# Designing a minibinder against bacterial archease

The target is the protein archease, from Bacteria.

Target sequence: MTPSRPPFEVIDHTSDVGIIVYGANLRELMENAALGMFSLMADLSTVAPKEQRTVVAQVPAPDPELLLLRWLKELHYLRERDAFIPCRARVTALSDTEVQGVVEGEPLHGGIVLLHHIKAVTHHFFRIEPADGGLKAQIIFDV

Starting binder sequence: SSNMSPEEYIAEFLEVALDHAREVLAAHDAGEVPSPSDLRRLENRIRALRQLIRENPGNAELRRVLPIYIALLRLRRARRAAN

A model of the two together, with the target as the first chain:
């Protein structure tokens, strides 16, 4: 089985924006979800991977959908807290209740083109589904 | 990190679970037939609720939400079995 589909697709609505994310497994789904969210926030061609941050997200009981949600919320919090513009995230450890990763990017500067201001990662219609031997998920952002 | 307390993590779990429960009921009322993954999602959250109840015996909201999920799973299984 070889996934040939894009890592994500943008879904645009009047008052929010969303993505459909694909991955061969949960690790890849989380990395592609991060990439999709980052691409909504900034033109990633204008962001260099000069600095790293570590990220940990966890859930109180095994729940892969909630873990994906917490992963994105921690990444969103990092962007909001630090004036750090992420362009990539890698998952470095994954269990039933925890994900750890490394986020690459750089501090905001005048050469970076910002796009959407994401107010929140919502949990509306948030689910992970099987798709052709892999996984897909829909994620809706409040902008 | 966001520095969430254990209580805040449970509150978020409950918020997401209740929204999911409302979405499931709405789908059922609209006549939708659940997929196997729809049923699995309900089953997974029942398992998580049971774990959280065991670990947090003083949290009444967890005990209130579990029966809602059990009823929804039964209802959705019956819908799928009929189609």

Every structure and outcome described here is a model's prediction, not the result of an experiment.

## S1Y

What would you expect from S1Y, given that the binder's first residue only grazes target E74, Y77 and R81?

Expect much weaker binding, according to the prediction. The model finds no convincing placement for the variant, and the serine's faint contacts do not explain so large a loss. The starting binder remains the reference, the best design so far and the one each mutation is made on.

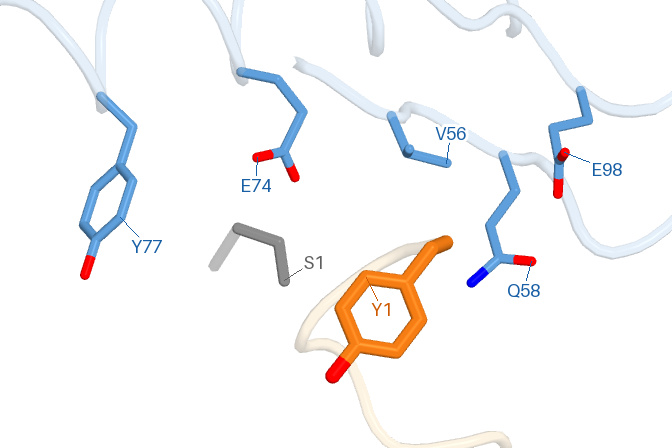
S1Y, laid onto the earlier design's pose, near target E74, Y77 and R81's neighbourhood, with the old side chain gray, the new one orange and target V56, Q58, E74, Y77 and E98 blue. These views use one predicted model apiece and draw its polar contacts as dashes; the text follows the consensus of the predictions, so the two can differ.

## D19E

Binder D19, in the first helix, hydrogen bonds to target H123 and rests against it. What does D19E do to affinity?

It lowers predicted affinity sharply, leaving no reliable bound structure. Glutamate keeps the charge but is a carbon longer, so it may overshoot the histidine.

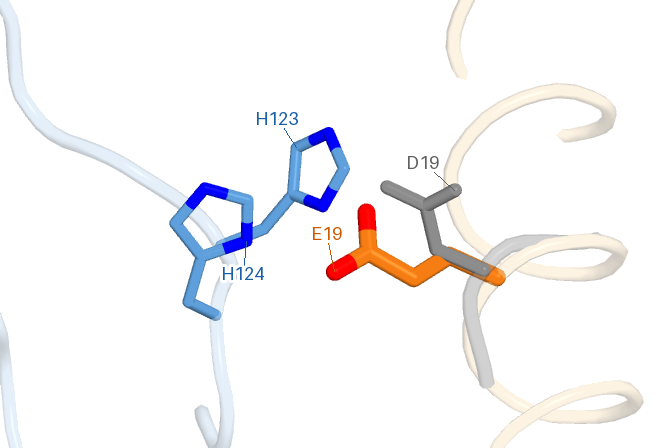
D19E with target H123 and H124.

## S2F

Could S2F give a tighter hold, replacing a binder loop serine that hydrogen bonds to target R70 and E74?

No, the modelled hold is far looser, and the binder's position becomes uncertain. Phenylalanine has no hydroxyl for those side-chain bonds, and its ring probably suits this charged patch poorly.

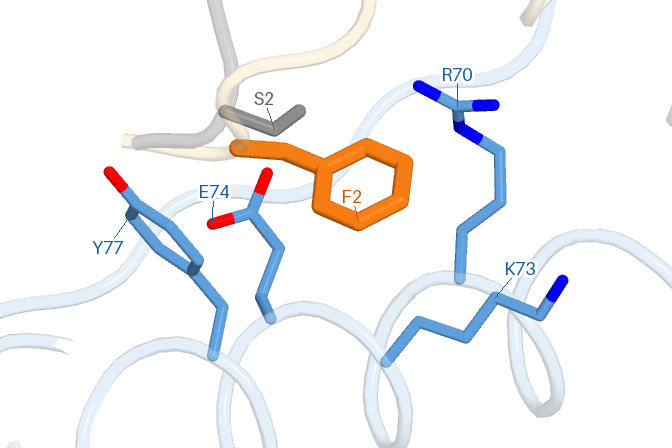
S2F with target R70, K73, E74 and Y77.

## E12D

In the binder's first helix, E12 forms salt bridges with target R70 and K73. What should we expect from E12D?

Expect a steep fall in computed binding. No trustworthy complex emerges even though the charge is preserved, which suggests that aspartate is too short to serve both basic partners.

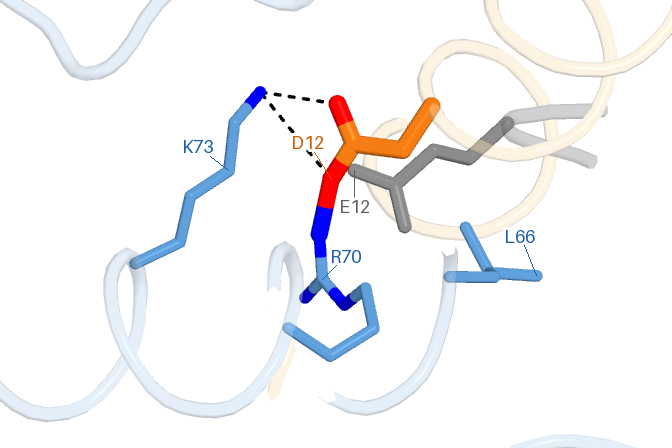
E12D with target L66, R70 and K73.

## E23D

How does E23D affect affinity, when binder E23, further along that helix, lies against target F125 and hydrogen bonds to its backbone?

It leaves predicted affinity about the same. The aspartate forms a salt bridge with target R127 instead, and binder E15 settles against target H123. The new contacts plausibly offset the old, and the reference keeps E23.

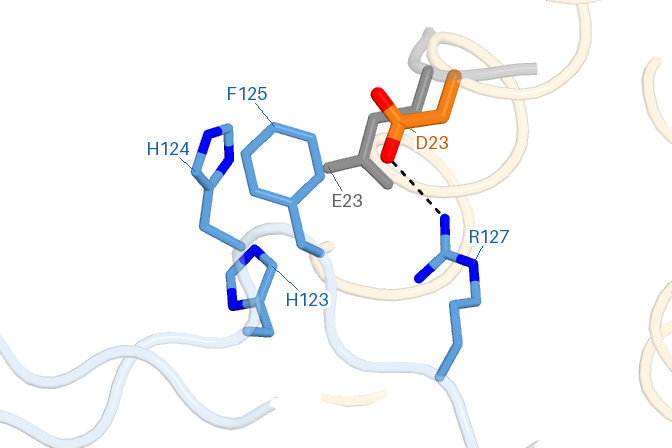
E23D with target H123, H124, F125 and R127.

## V16L

Binder V16, also in the first helix, nestles against target L66 and H123. Could V16L tighten the grip?

No, the predicted grip is much looser, with no dependable docking. Leucine is also hydrophobic, but it is larger and branches further out, so it may not fit the space valine fills.

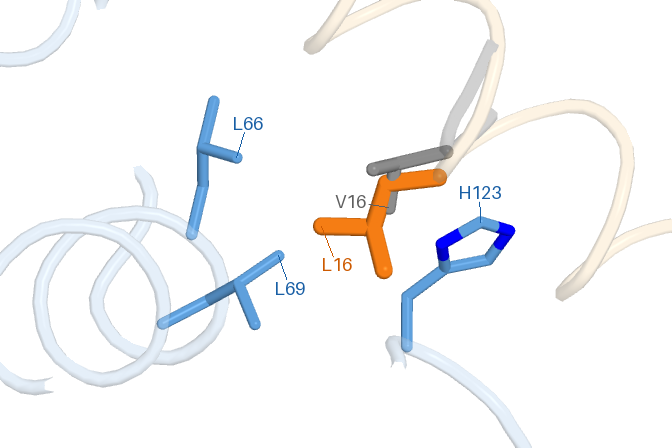
V16L with target L66, L69 and H123.

## E12A

What would you expect if E12A removed the binder carboxylate that pairs with target R70 and K73?

Expect far weaker binding in the model, which cannot place this variant with confidence. Alanine offers neither charge nor reach, so the loss of the salt bridges is the likely cause.

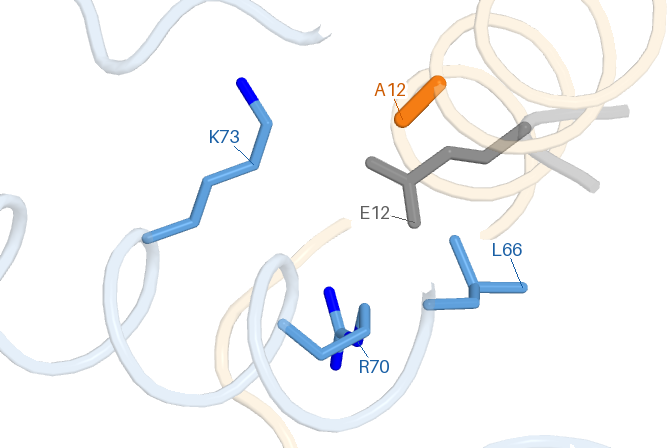
E12A with target L66, R70 and K73.

## N44I

Binder N44, in the second helix, has no lasting contact with the target. What does N44I do to affinity?

It raises predicted affinity greatly, and this design becomes the reference. The isoleucine only brushes target P62, D63 and P64. Elsewhere, binder Q51 comes to rest on target A61, while binder E23 stops packing against target F125.

These contacts hardly account for the size of the gain. Isoleucine favors a helix more than asparagine does, so it may steady the second helix while presenting a nonpolar surface to the nearby prolines.

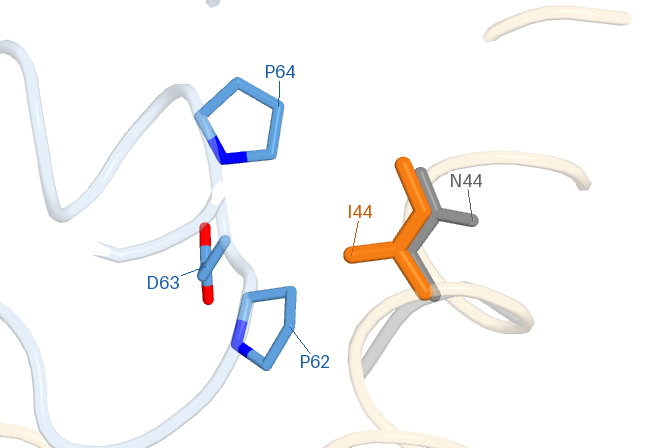
N44I with target P62, D63 and P64.

## E12Y

With I44 in place, binder E12 still bridges to target R70 and K73. Could E12Y improve the hold?

No, the computed hold is far looser. The tyrosine lies against target L66, L69, R70 and K73, and binder I44 packs against target D63, but binder S2 and Q51 lose their packing on target Y77 and A61. A broad neutral surface apparently cannot replace the charge pairing.

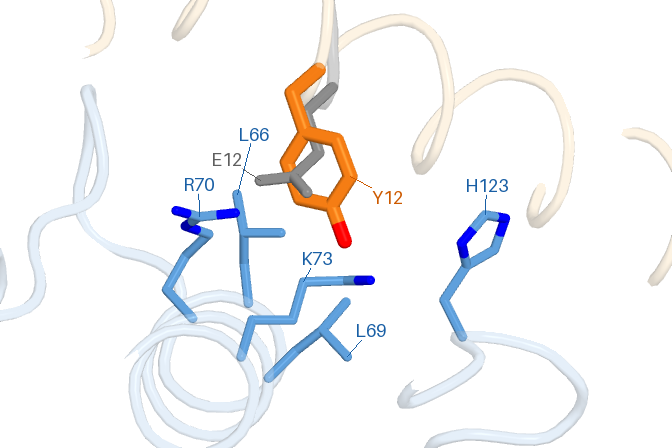
E12Y with target L66, L69, R70, K73 and H123.

## E23F

In the current reference, binder E23 makes a salt bridge with target R127. What would you expect of E23F?

Expect weaker binding, going by the prediction. The new ring meets target F125 and binder E12 packs against target R70, but the bridge to R127 disappears. So do the hydrogen bond from binder S37 to target E129 and the contact of binder Q51 with target A61. The aromatic contact seems to be worth less than the acid it displaces.

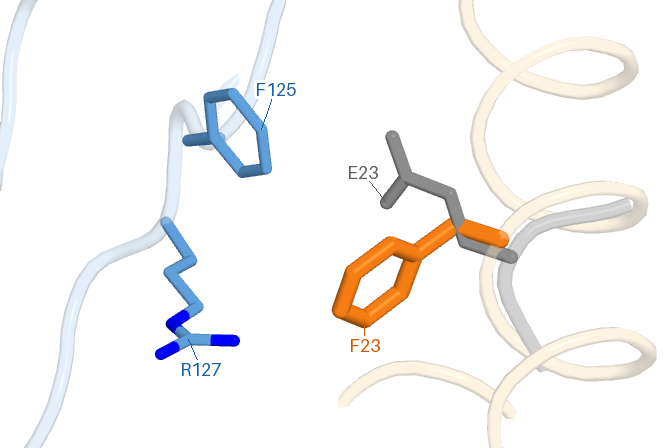
E23F with target F125 and R127.

## Y9R

What happens to affinity with Y9R, at a first-helix position where the binder's tyrosine leans on target Q58 and P60?

Predicted affinity rises, and the design carrying N44I+Y9R becomes the reference. Arginine keeps the packing and adds a hydrogen bond to Q58. Binder M4, I10 and E23 also gain packing on target R70, P60 and F125 respectively, though binder Q51 leaves target A61. Arginine probably suits this spot because its long stem can cover the proline while its polar tip engages the glutamine.

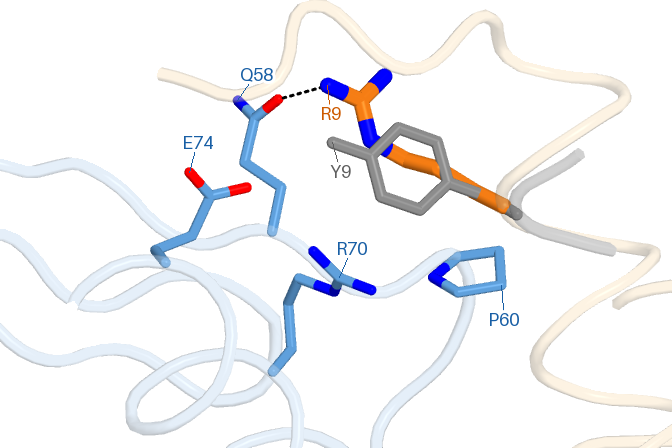
Y9R with target Q58, P60, R70 and E74.

## E12M

Could E12M strengthen the hold, putting methionine where the binder's glutamate pairs with target R70 and K73?

No, the predicted hold weakens greatly. Methionine rests on target L69, R70 and K73 without any salt bridge. Binder F13 takes over from I10 against target P60, and binder E23 loses both its packing and its backbone hydrogen bond at target F125. Methionine has the length and aspartate has the charge, but this position appears to need both.

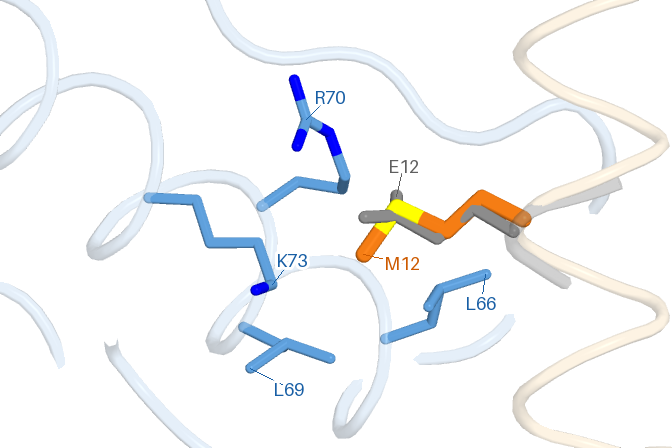
E12M with target L66, L69, R70 and K73.

## V16S

What would you expect if V16S replaced the binder valine that sits against target L66 and H123?

Expect a large drop in modelled binding. Serine scarcely reaches either residue. Binder E23 also loses its packing and hydrogen bond at target F125, and binder R41 loses a salt bridge with target E129. Taken with V16L, this points to a snug site that needs a nonpolar side chain of about valine's size.

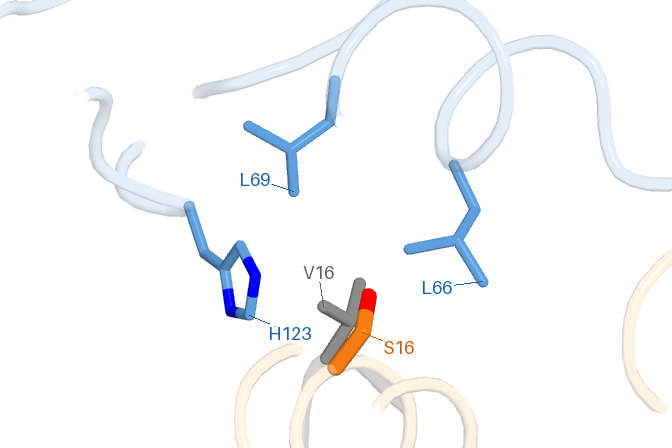
V16S with target L66, L69 and H123.

## S5T

Binder S5 lies in the opening loop and makes no persistent target contact. What does S5T do to affinity?

It leaves computed affinity essentially unchanged. Threonine does not engage the target either, so its extra methyl group probably matters little. The reference keeps S5.

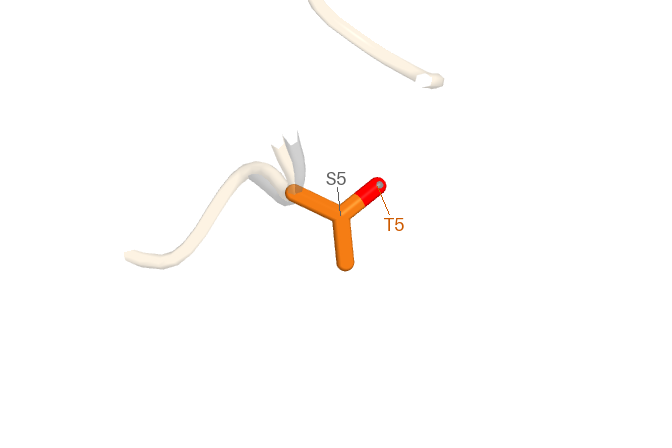
S5T, with no target residue near enough to be drawn.

## E23R

Binder E23 now rests on target F125, hydrogen bonds to its backbone and pairs with target R127. Could E23R give a firmer hold?

No, the hold is predicted to loosen. Arginine only skims F125. Binder F13 gains packing on target P60 and A61, and binder D19 bonds to target H124, but the second helix shifts its contacts: binder S37 and D38 part from target E129, and binder R41 stops packing on target E65.

A positive charge beside R127 is probably unwelcome. Across the mutations here, keeping an acid is tolerated and removing it costs predicted affinity.

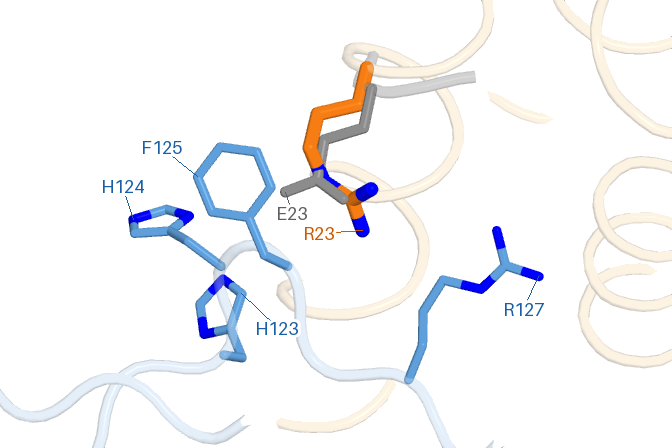
E23R with target H123, H124, F125 and R127.

## V24A

What would you expect from V24A, at a first-helix position where the binder has no regular contact with the target?

Expect roughly unchanged binding in the prediction. Alanine also stays clear of the target. Binder H20 gains a hydrogen bond to the backbone of target H123 and packs against target F126, while binder S37 trades its bond to target E129 for contact with target P130. These shifts seem to bring no net benefit, and the reference keeps V24.

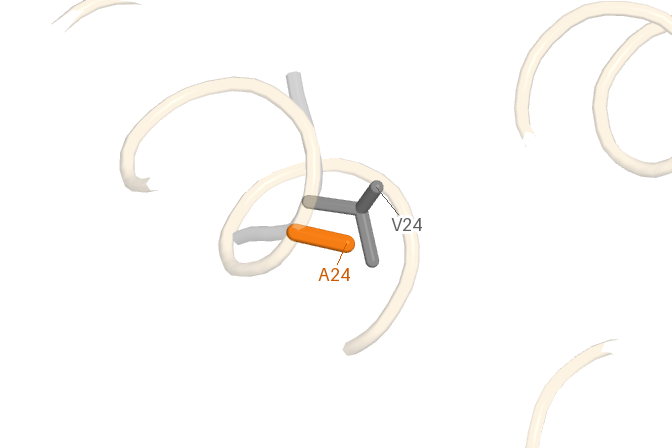
V24A, with no target residue near enough to be drawn.

## Which design comes out best?

The best design carries N44I+Y9R. It is predicted to bind far better than the starting binder, and its interface is modelled with confidence.

Final binder sequence: SSNMSPEERIAEFLEVALDHAREVLAAHDAGEVPSPSDLRRLEIRIRALRQLIRENPGNAELRRVLPIYIALLRLRRARRAAN

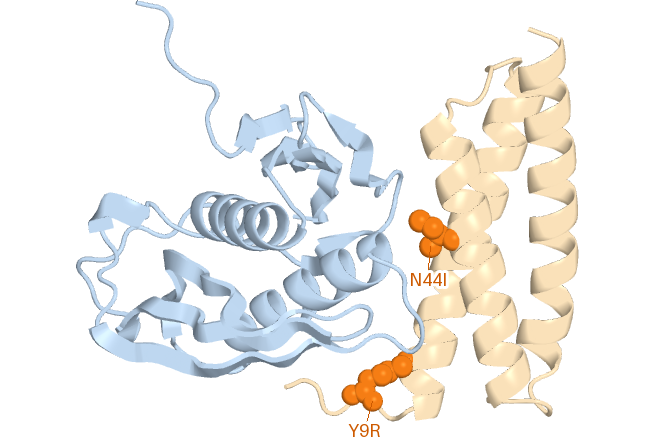
The final complex, with the target pale blue, the binder pale orange and the side chains changed by N44I+Y9R as orange spheres.

## What does this target want from a binder?

The predictions favor a closely fitted first helix. Binder position 12 needs glutamate to pair with target R70 and K73, and position 16 needs a compact nonpolar residue, valine, against target L66 and H123. Aspartate is preferred at 19 beside target H123, and an acid of either length at 23 near target F125 and R127. Arginine improves on tyrosine at 9, against target Q58 and P60. In the opening loop, serine at 2 supplies hydrogen bonding to target E74.

In the second helix, the predictions strongly favor isoleucine over asparagine at 44, although it makes no firm contact in the final model. Binder R41 and R45 pair with the target's acidic D63, E65 and E129, and binder L52 covers target P60 and A61, but no design tests these positions.

The predictions argue against aromatic residues at binder positions 1 and 2, changes of side-chain size at 12, 16 and 19, and removal of the negative charge at 12 or 23, even in exchange for new packing. Small changes at 5 and 24, which do not engage the target, make little predicted difference.